Editing an antibody Fv against a Microviridae nonstructural protein

The target is a nonstructural protein from Microviridae sp., or possibly one domain of it: MVLNAYSIYDVKAANYRTPFFCSTNGMATRMFSDLAADQQSIVFKHPDDFKLYFIGTFDDYSGELDRVNVPEFLATASDFMAKA

The starting Fv, with each chain numbered sequentially, is: VH: EVQLVESGGGLVQPGGSLRLSCATSGFTFSKNAMSWVRQPPGKALEWLGFIQSEAQSGTTEYSASVKGRFSISRDNSQSILYLQMNTLRAEDSATYYCARLNKNNEEALYWGQGTSVTVSS VL: DIVMTQSPSSLAVSAGEKVTMSCKSSQSLSSSGYKINWLAWYQQKPGQSPKLLIYWASKRHSGVPDRFTGSGSGTDFTLTINGVQAEDLAVYYCKQSYDGHTFGGGTKLELK

The two are predicted to dock like this:
């Protein structure tokens, strides 16, 4: 089974956090949106500074890990905030 | 301008097969997830499945109603999406739409005009 | 499997009226009450392909007039049209994307 690899980019720290794996962009976006809704998280506190990217794939049958050449942007945490 | 044009619909007998095509233009096809959705005459929309981008190995998912009978594929060099429909049944009669999905919410942003499939003896 | 139930199946209105239609899911469409609800609304005018109106229960897609308002959470969702116009006559479908993808049966909006 091929899994997609994702990471959250911290704009202020200028780095990517430890990657995580999901089967689809929708599942990764749900996990990221849940983090953005957690009032204890720095993502909730600074939602414009955290960005979700797709960064590669992992095949759990072969053990093969493949990166994309350029991380693909999916969402900024502020995208999940309600608008007036 | 984003365009999606389905073709390949027609009349087919039960147990038959049919391949639908969705020709795309106006966007980078290989970077986008695509979906098929159908609508029987006078009835609700039904999601059939989707295929992920080239970078995501074109991984597919299917609804339970068509899993094992239908297959979604893509030709990234020609920017064409396909739906292979096997073992067709009368309940598969519908208008079939292709759609380009939003990258993060997976909702269908762009739809083709549809192609009609009729399965009858 | 998540079942989506829309009501009413049809309704008739006069231009300028406020319209409300319901979508109910058999399971919660969010992991908690404060998180994103994975529900969308689509509009299908006669003879046309569907168009996305609302995603994440309440966020309007680009270009959708602000008379369309999505609300609700968990299992109960509402589409409201404030001041119906003639071009709004259509069938409206809700769709969940929390576990797989499932459309509701639709609500047909007609002119009195």
């Amino acid at each position: 089974m091929v899994l997609n690899a994702y990471s959250i980019y911290d704009v202020k720290a200028a780095n990517y956090r430890t990657p995580f794996f999901c089967s689809t962009n929708g599942m990764a976006t749900r996990m990221f949106s849940d983090l953005a809704a957690d009032q204890q998280s720095i993502v909730f506190k600074h939602p414009d500074d955290f960005k979700l990217y797709f960064i590669g794939t992992f095949d759990d049958y072969s053990g093969e890990l493949d990166r994309v050449n350029v991380p693909e942007f999916l969402a900024t945490a502020s995208d999940f905030m309600a608008k007036a | 301008e984003v365009q999606l044009v389905e073709s390949g619909g027609g009349l087919v007998q039960p147990g038959g097969s049919l391949r639908l095509s969705c020709a795309t233009s106006g966007f980078t096809f290989s970077k986008n997830a695509m979906s098929w959705v159908r609508q029987p005459p006078g009835k609700a929309l039904e999601w059939l499945g989707f295929i992920q981008s080239e970078a995501q190995s074109g991984t597919t998912e299917y609804s339970a109603s068509v899993k094992g009978r239908f297959s979604i594929s893509r030709d990234n060099s020609q920017s064409i999406l396909y739906l292979q429909m096997n073992t067709l049944r009368a309940e598969d009669s519908a208008t079939y739409y292709c759609a380009r999905l939003n990258k993060n919410n997976e909702e269908a942003l762009y739809w083709g005009q549809g192609t009609s499939v009729t399965v009858s003896s | 499997d998540i079942v989506m139930t829309q009501s009413p199946s049809s309704l008739a209105v006069s231009a300028g009226e406020k319209v409300t239609m319901s979508c109910k899911s058999s399971q919660s469409l969010s992991s908690s009450g404060y998180k994103i609800n994975w529900l969308a609304w689509y509009q299908q005018k006669p003879g046309q392909s569907p168009k996305l109106l609302i995603y994440w229960a309440s966020k309007r897609h680009s270009g959708v007039p602000d008379r369309f308002t999505g609300s609700g959470s968990g299992t109960d969702f509402t589409l409201t049209i404030n001041g119906v116009q003639a071009e709004d006559l259509a069938v409206y479908y809700c769709k969940q994307s929390y576990d797989g993808h499932t459309f509701g049966g639709g609500t047909k909006l007609e002119l009195k």

Every structure and binding outcome described here is a computational prediction, not a measurement.

Round 1. Q: VH Phe50, in CDR-H2, rests against target Thr24. Hypothetically, would VH F50P make binding worse or better? A: Far worse, by prediction, so the starting design remains the parent, the best design so far. No reliable complex emerges. Proline removes the aromatic ring and restricts the backbone, and either change could unsettle CDR-H2.

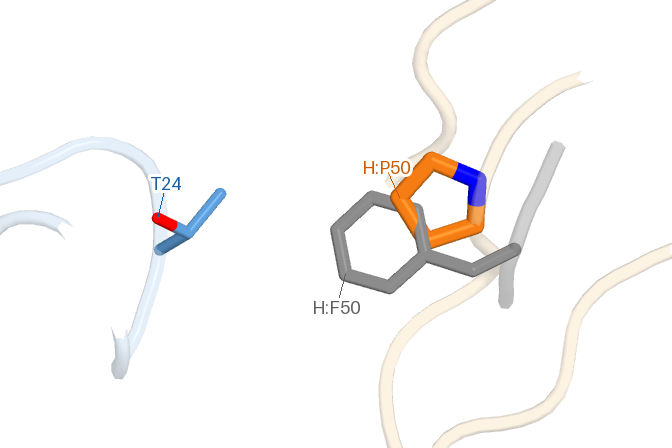
VH F50P is shown beside target Thr24, with the old side chain gray, the new one orange and the target's residues blue. Each close-up shows one of several predicted models, with close polar atoms joined by dashes; some don't hold up in repeat predictions, and the text doesn't count them.

Round 2. Q: VH Gln56, in CDR-H2, lies against target Asn4 and Phe54 and hydrogen-bonds to Asn25. VL Tyr34, in CDR-L1, grazes target Ala37. Is VH Q56P with VL Y34H a gain, a loss or neutral? A: A large predicted loss, and the parent stays. The Fv cannot be placed with confidence. Losing the glutamine's hydrogen-bonding amide is a plausible cause, though the two edits cannot be separated.

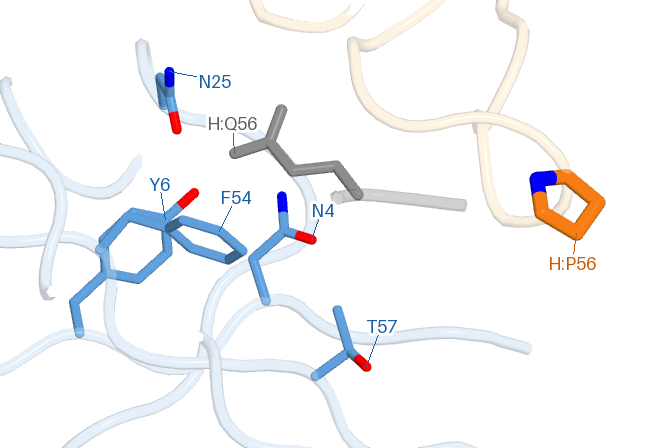
VH Q56P, overlaid on the parent's pose, is shown with target Asn4, Tyr6, Asn25, Phe54 and Thr57.

Round 3. Q: VL Trp38, in CDR-L1, covers target Thr29 and Arg30. Does VL W38F do anything to binding at all? A: Yes, it is predicted to weaken it, so tryptophan stays. Phenylalanine keeps the contact with Arg30 but loses Thr29. The larger indole probably spans this part of the target helix as a single ring cannot.

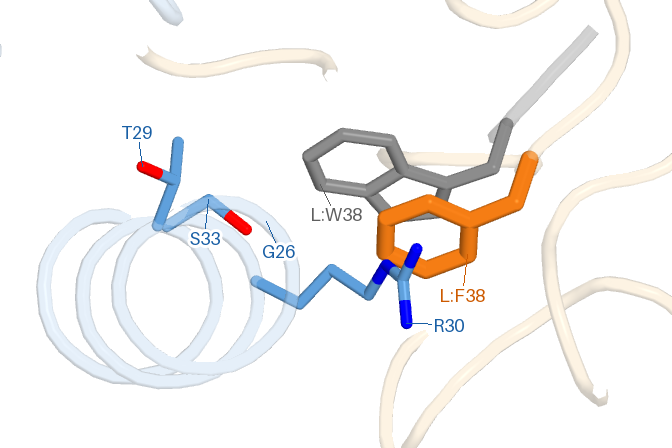
VL W38F is shown with target Gly26, Thr29, Arg30 and Ser33.

Round 4. Q: VL Tyr34 only brushes target Ala37. Is VL Y34F expected to increase affinity? A: No; little change is expected, and the parent keeps tyrosine. Phenylalanine settles against target Ala37 and Asp38 with no clear benefit, and the missing hydroxyl appears to matter little.

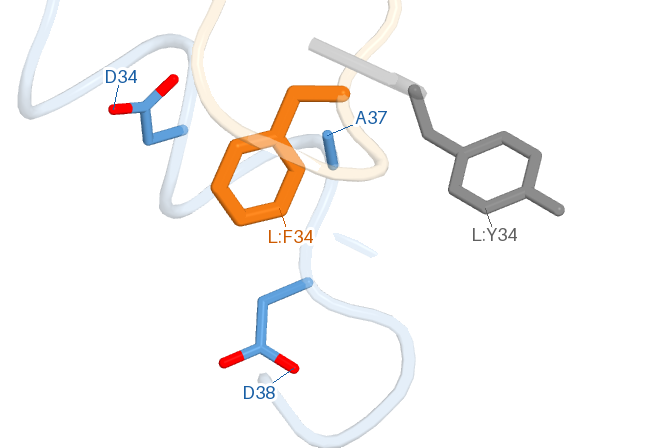
VL Y34F is shown with target Asp34, Ala37 and Asp38.

Round 5. Q: VH Asn104, in CDR-H3, fits against target Thr29 and Leu74. Its backbone hydrogen-bonds to Thr29, and its side chain to the Leu74 backbone. Would VH N104D make binding worse or better? A: Far worse in the prediction, and the edit is dropped. No dependable binding geometry is found. Aspartate has nearly the same shape, but its side chain cannot donate a hydrogen bond, and its charge is probably costly to bury.

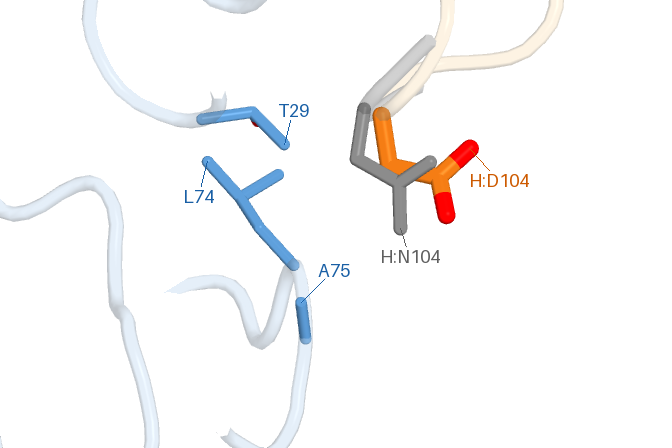
VH N104D is shown with target Thr29, Leu74 and Ala75.

Round 6. Q: VH Gln56 meets target Asn4, Asn25 and Phe54, while VL Lys35, in CDR-L1, leans on target Asp34. How would you label VH Q56L with VL K35N: gain, loss or neutral? A: A large computed loss, so neither edit is kept. The bound arrangement becomes uncertain. Leucine cannot reproduce the hydrogen bond to Asn25, and asparagine removes a positive charge beside Asp34; either or both may be responsible.

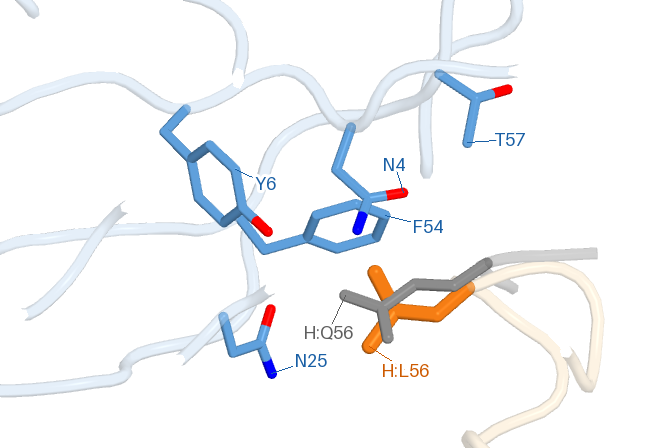
VH Q56L is shown with target Asn4, Tyr6, Asn25, Phe54 and Thr57.

Round 7. Q: VH Thr59, in CDR-H2, hardly reaches target Val2. Does VH T59K do anything to binding? A: Yes, it strengthens predicted binding, and this variant becomes the parent. Lysine lies against Val2 and hydrogen-bonds to target Asn4. Its length probably lets it reach this target strand, offering hydrocarbon to the valine and an amino group to the asparagine.

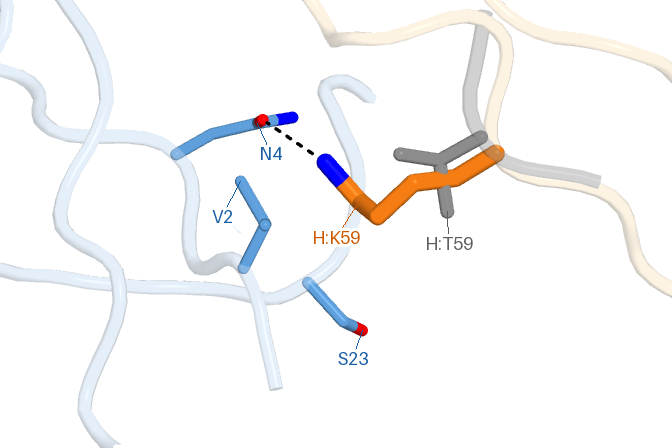
VH T59K is shown with target Val2, Asn4 and Ser23.

Round 8. Q: In CDR-H3, VH Asn104 engages target Thr29 and Leu74, and VH Glu106 sits against target Gly26, hydrogen-bonding to its backbone. Is VH N104D with VH E106Y expected to increase affinity? A: No; a large decrease is expected, and the parent stands. The model offers no trustworthy complex. N104D was already damaging alone, so it could explain the result, leaving the effect of E106Y unknown.

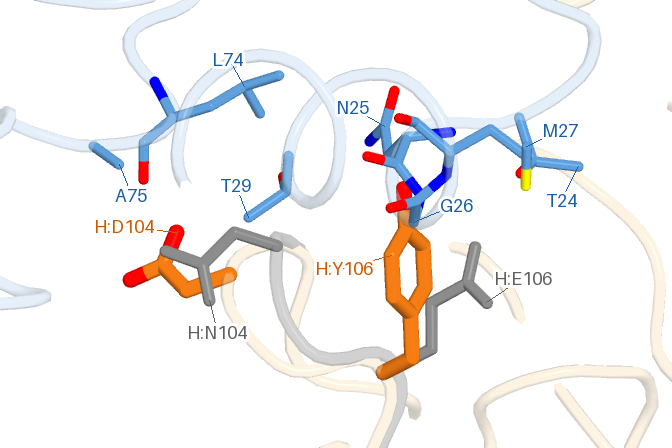
VH N104D and E106Y, overlaid on the parent's pose, are shown with target residues including Gly26, Thr29 and Leu74.

Round 9. Q: VL Ile36, in CDR-L1, touches target Phe80. VL Tyr98, in CDR-L3, lies along target Arg30 and hydrogen-bonds to it through its own backbone. Hypothetically, would VL I36L with VL Y98F make binding worse or better? A: Better, as modelled, and both edits enter the parent. Leucine touches target Ser33 as well as Phe80, while phenylalanine preserves the Arg30 interactions, which need no hydroxyl. Leucine's different branching may improve the fit, but neither edit can be credited alone.

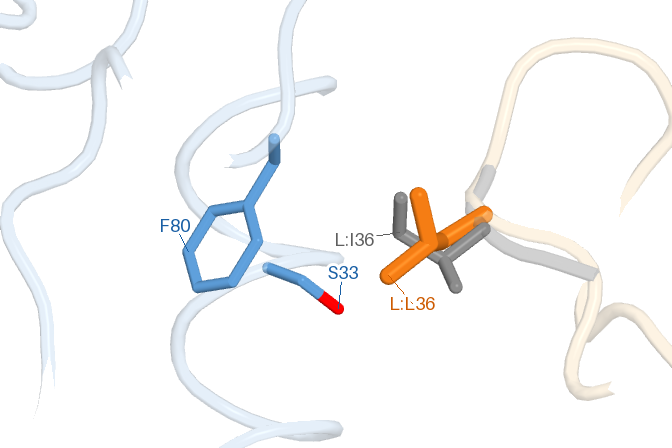
VL I36L is shown with target Ser33 and Phe80.

Round 10. Q: VH Lys103, in CDR-H3, hydrogen-bonds through its backbone to target Asn25, and VL Leu36 contacts target Ser33 and Phe80. Is VH K103L with VL L36F a gain, a loss or neutral? A: A large predicted loss, and both edits are discarded. Those contacts all survive, and VH Gln56 even gains a hydrogen bond to target Asn4, so the contacts do not explain the result. The lost charge or the bulkier ring might contribute.

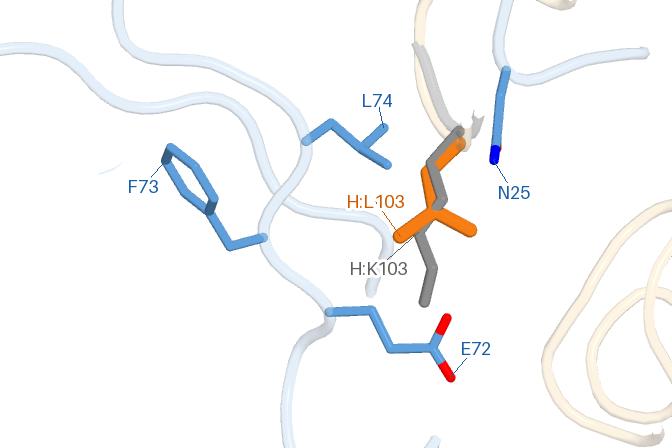
VH K103L is shown with target Asn25, Glu72, Phe73 and Leu74.

Round 11. Q: VH Gln52, in CDR-H2, hydrogen-bonds to target Asn4 and the backbone of target Ser23. Does VH Q52R affect binding at all? A: Yes, it is predicted to weaken it greatly, so glutamine stays. The Fv has no convincing placement. Arginine is longer and charged, and its side chain cannot accept hydrogen bonds, so it probably cannot form the same bridge.

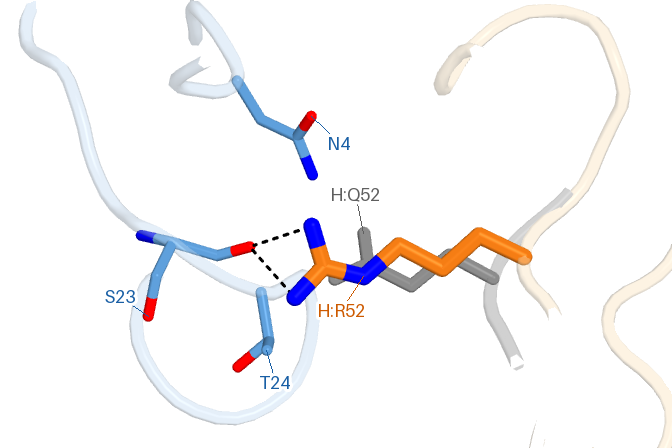
VH Q52R is shown with target Asn4, Ser23 and Thr24.

Round 12. Q: VH Gln56 contacts target Asn4, Asn25 and Phe54, and VH Asn104 contacts target Thr29 and Leu74. Is VH Q56L with VH N104V expected to increase affinity? A: No; a steep decrease is expected, and the parent is unchanged. The complex is too uncertain for contacts to be read. Both edits replace an amide with hydrocarbon, which probably strands polar partners on the target, though each edit's share is unknown.

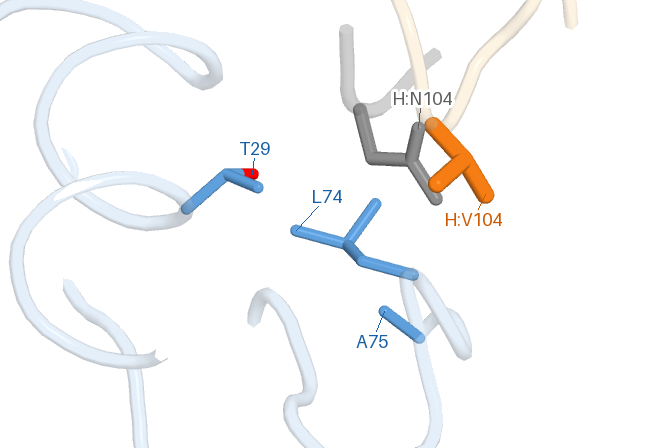
VH N104V is shown with target Thr29, Leu74 and Ala75.

Round 13. Q: VH Ser57, in CDR-H2, makes only glancing contact with target Val2 in the parent. Would VH S57K make binding worse or better? A: Better, by prediction, and the edit is carried forward. Lysine stretches across target Val2 and Thr57 and forms a salt bridge with target Asp66. The benefit likely comes from added packing and from pairing with a charge beyond serine's reach.

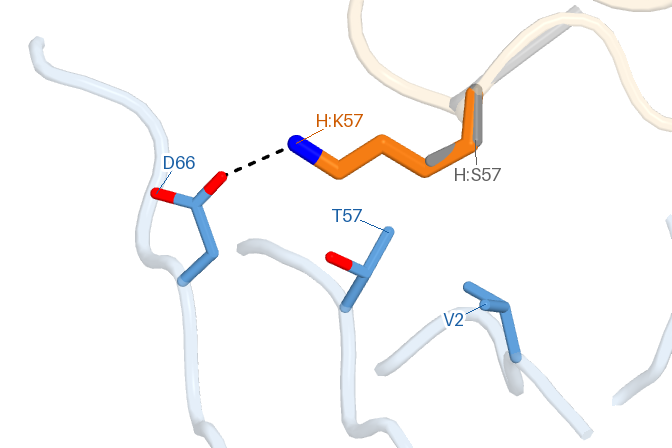
VH S57K is shown with target Val2, Thr57 and Asp66.

Round 14. Q: VH Lys59 rests on target Val2 and hydrogen-bonds to target Asn4. How would you label the reversion VH K59T: gain, loss or neutral? A: About neutral, as computed, and the parent keeps lysine. Threonine only skims Val2 and makes no bond to Asn4, and VL Tyr34 loses its packing against target Ala37. With VH Lys57 now also covering Val2, the lysine that helped in round 7 may have become largely redundant.

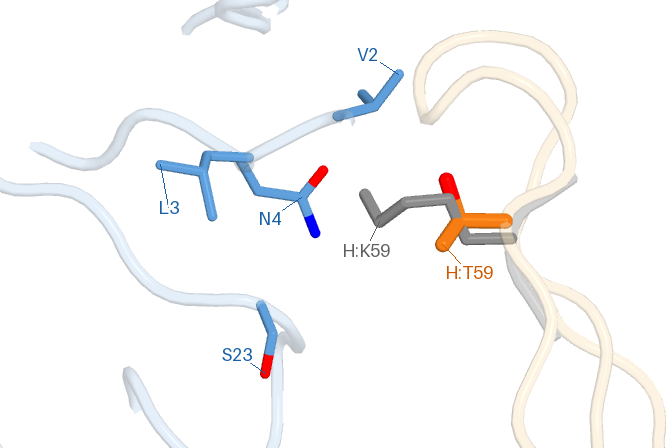
VH K59T is shown with target Val2, Leu3, Asn4 and Ser23.

Round 15. Q: VH Gln56 nestles against target Asn4 and Phe54 and hydrogen-bonds to Asn25. Does VH Q56I do anything to binding? A: Yes, it sharply weakens predicted binding and is not kept. No well-defined complex results. This single edit isolates the position, suggesting that it needs glutamine's polar tip or flexible shape, which also fits the proline and leucine variants.

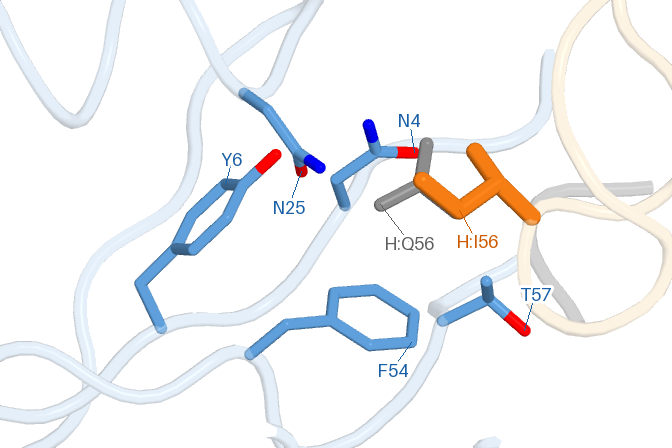
VH Q56I is shown with target Asn4, Tyr6, Asn25, Phe54 and Thr57.

Round 16. Q: In the current parent, VL Leu36 packs against just target Phe80. Is VL L36Y expected to increase affinity? A: No; a decrease is expected, so leucine stays. Tyrosine touches target Phe80 and Met81 and hydrogen-bonds to the Phe80 backbone, while the backbone of VL Ser97 gains a bond to target Arg30. These added contacts do not explain the decline. An aromatic ring may be too bulky here, which would be consistent with round 10.

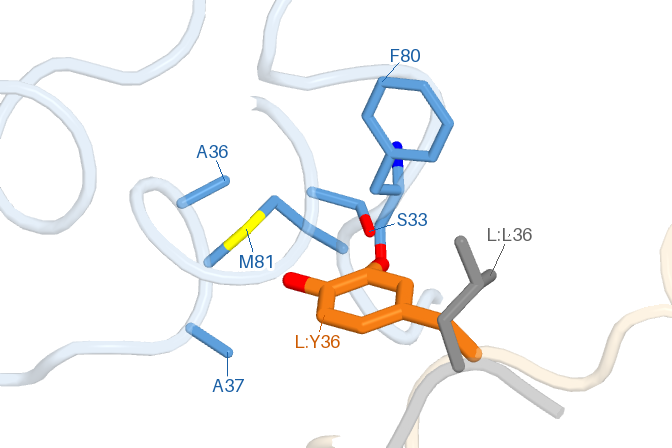
VL L36Y is shown with target Ser33, Ala36, Ala37, Phe80 and Met81.

Round 17. Q: VH Gln52 bridges target Asn4 and the Ser23 backbone with hydrogen bonds. Hypothetically, would VH Q52N make binding worse or better? A: Far worse, as modelled, and the parent is retained. Asparagine scarcely reaches either partner, and VH Lys59 loses its contacts with target Val2 and Asn4. The same amide on a chain one carbon shorter apparently cannot span the gap.

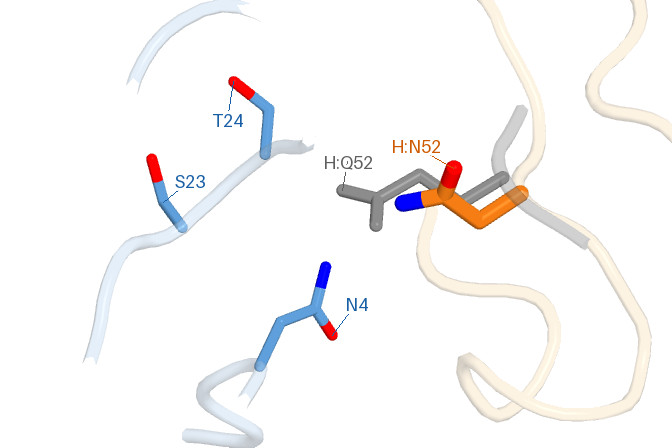
VH Q52N is shown with target Asn4, Ser23 and Thr24.

The best design overall is the parent from round 13, carrying VH S57K, VH T59K, VL I36L and VL Y98F. It is predicted to bind far better than the starting Fv, and its interface is modelled with confidence. Its sequence is: VH: EVQLVESGGGLVQPGGSLRLSCATSGFTFSKNAMSWVRQPPGKALEWLGFIQSEAQKGKTEYSASVKGRFSISRDNSQSILYLQMNTLRAEDSATYYCARLNKNNEEALYWGQGTSVTVSS VL: DIVMTQSPSSLAVSAGEKVTMSCKSSQSLSSSGYKLNWLAWYQQKPGQSPKLLIYWASKRHSGVPDRFTGSGSGTDFTLTINGVQAEDLAVYYCKQSFDGHTFGGGTKLELK

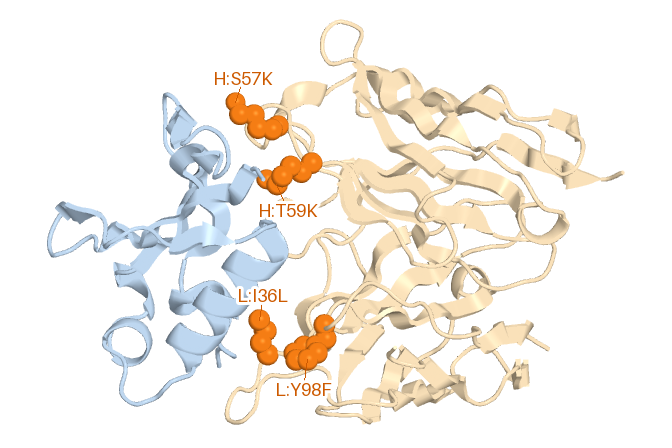
The whole final complex is shown with the target pale blue, the binder pale orange and the side chains that differ from the start as orange spheres.

Against this target, the predictions favor a core of precisely placed, neutral amides. VH Gln52 reaches target Asn4 and Ser23, VH Gln56 meets target Asn4, Asn25 and Phe54, and VH Asn104 holds target Thr29 and Leu74. Beside that core, they favor a long, positive side chain at VH 57, lying over target Val2 and pairing with target Asp66. Lysine at VH 59 helps before VH Lys57 is present but seems optional afterward.

For packing, the predictions favor keeping VH Phe50 on target Thr24 and the broad ring of VL Trp38 across target Thr29 and Arg30. They also favor leucine at VL 36, facing target Phe80, together with phenylalanine at VL 98, facing target Arg30. VL 34 accepts either tyrosine or phenylalanine.

The changes they disfavor are proline at VH 50, a smaller ring at VL 38, and tyrosine, perhaps any aromatic, at VL 36. They also weigh heavily against disturbing the amides, whether by shortening VH 52, putting a charge at VH 52 or 104, or making VH 56 hydrophobic.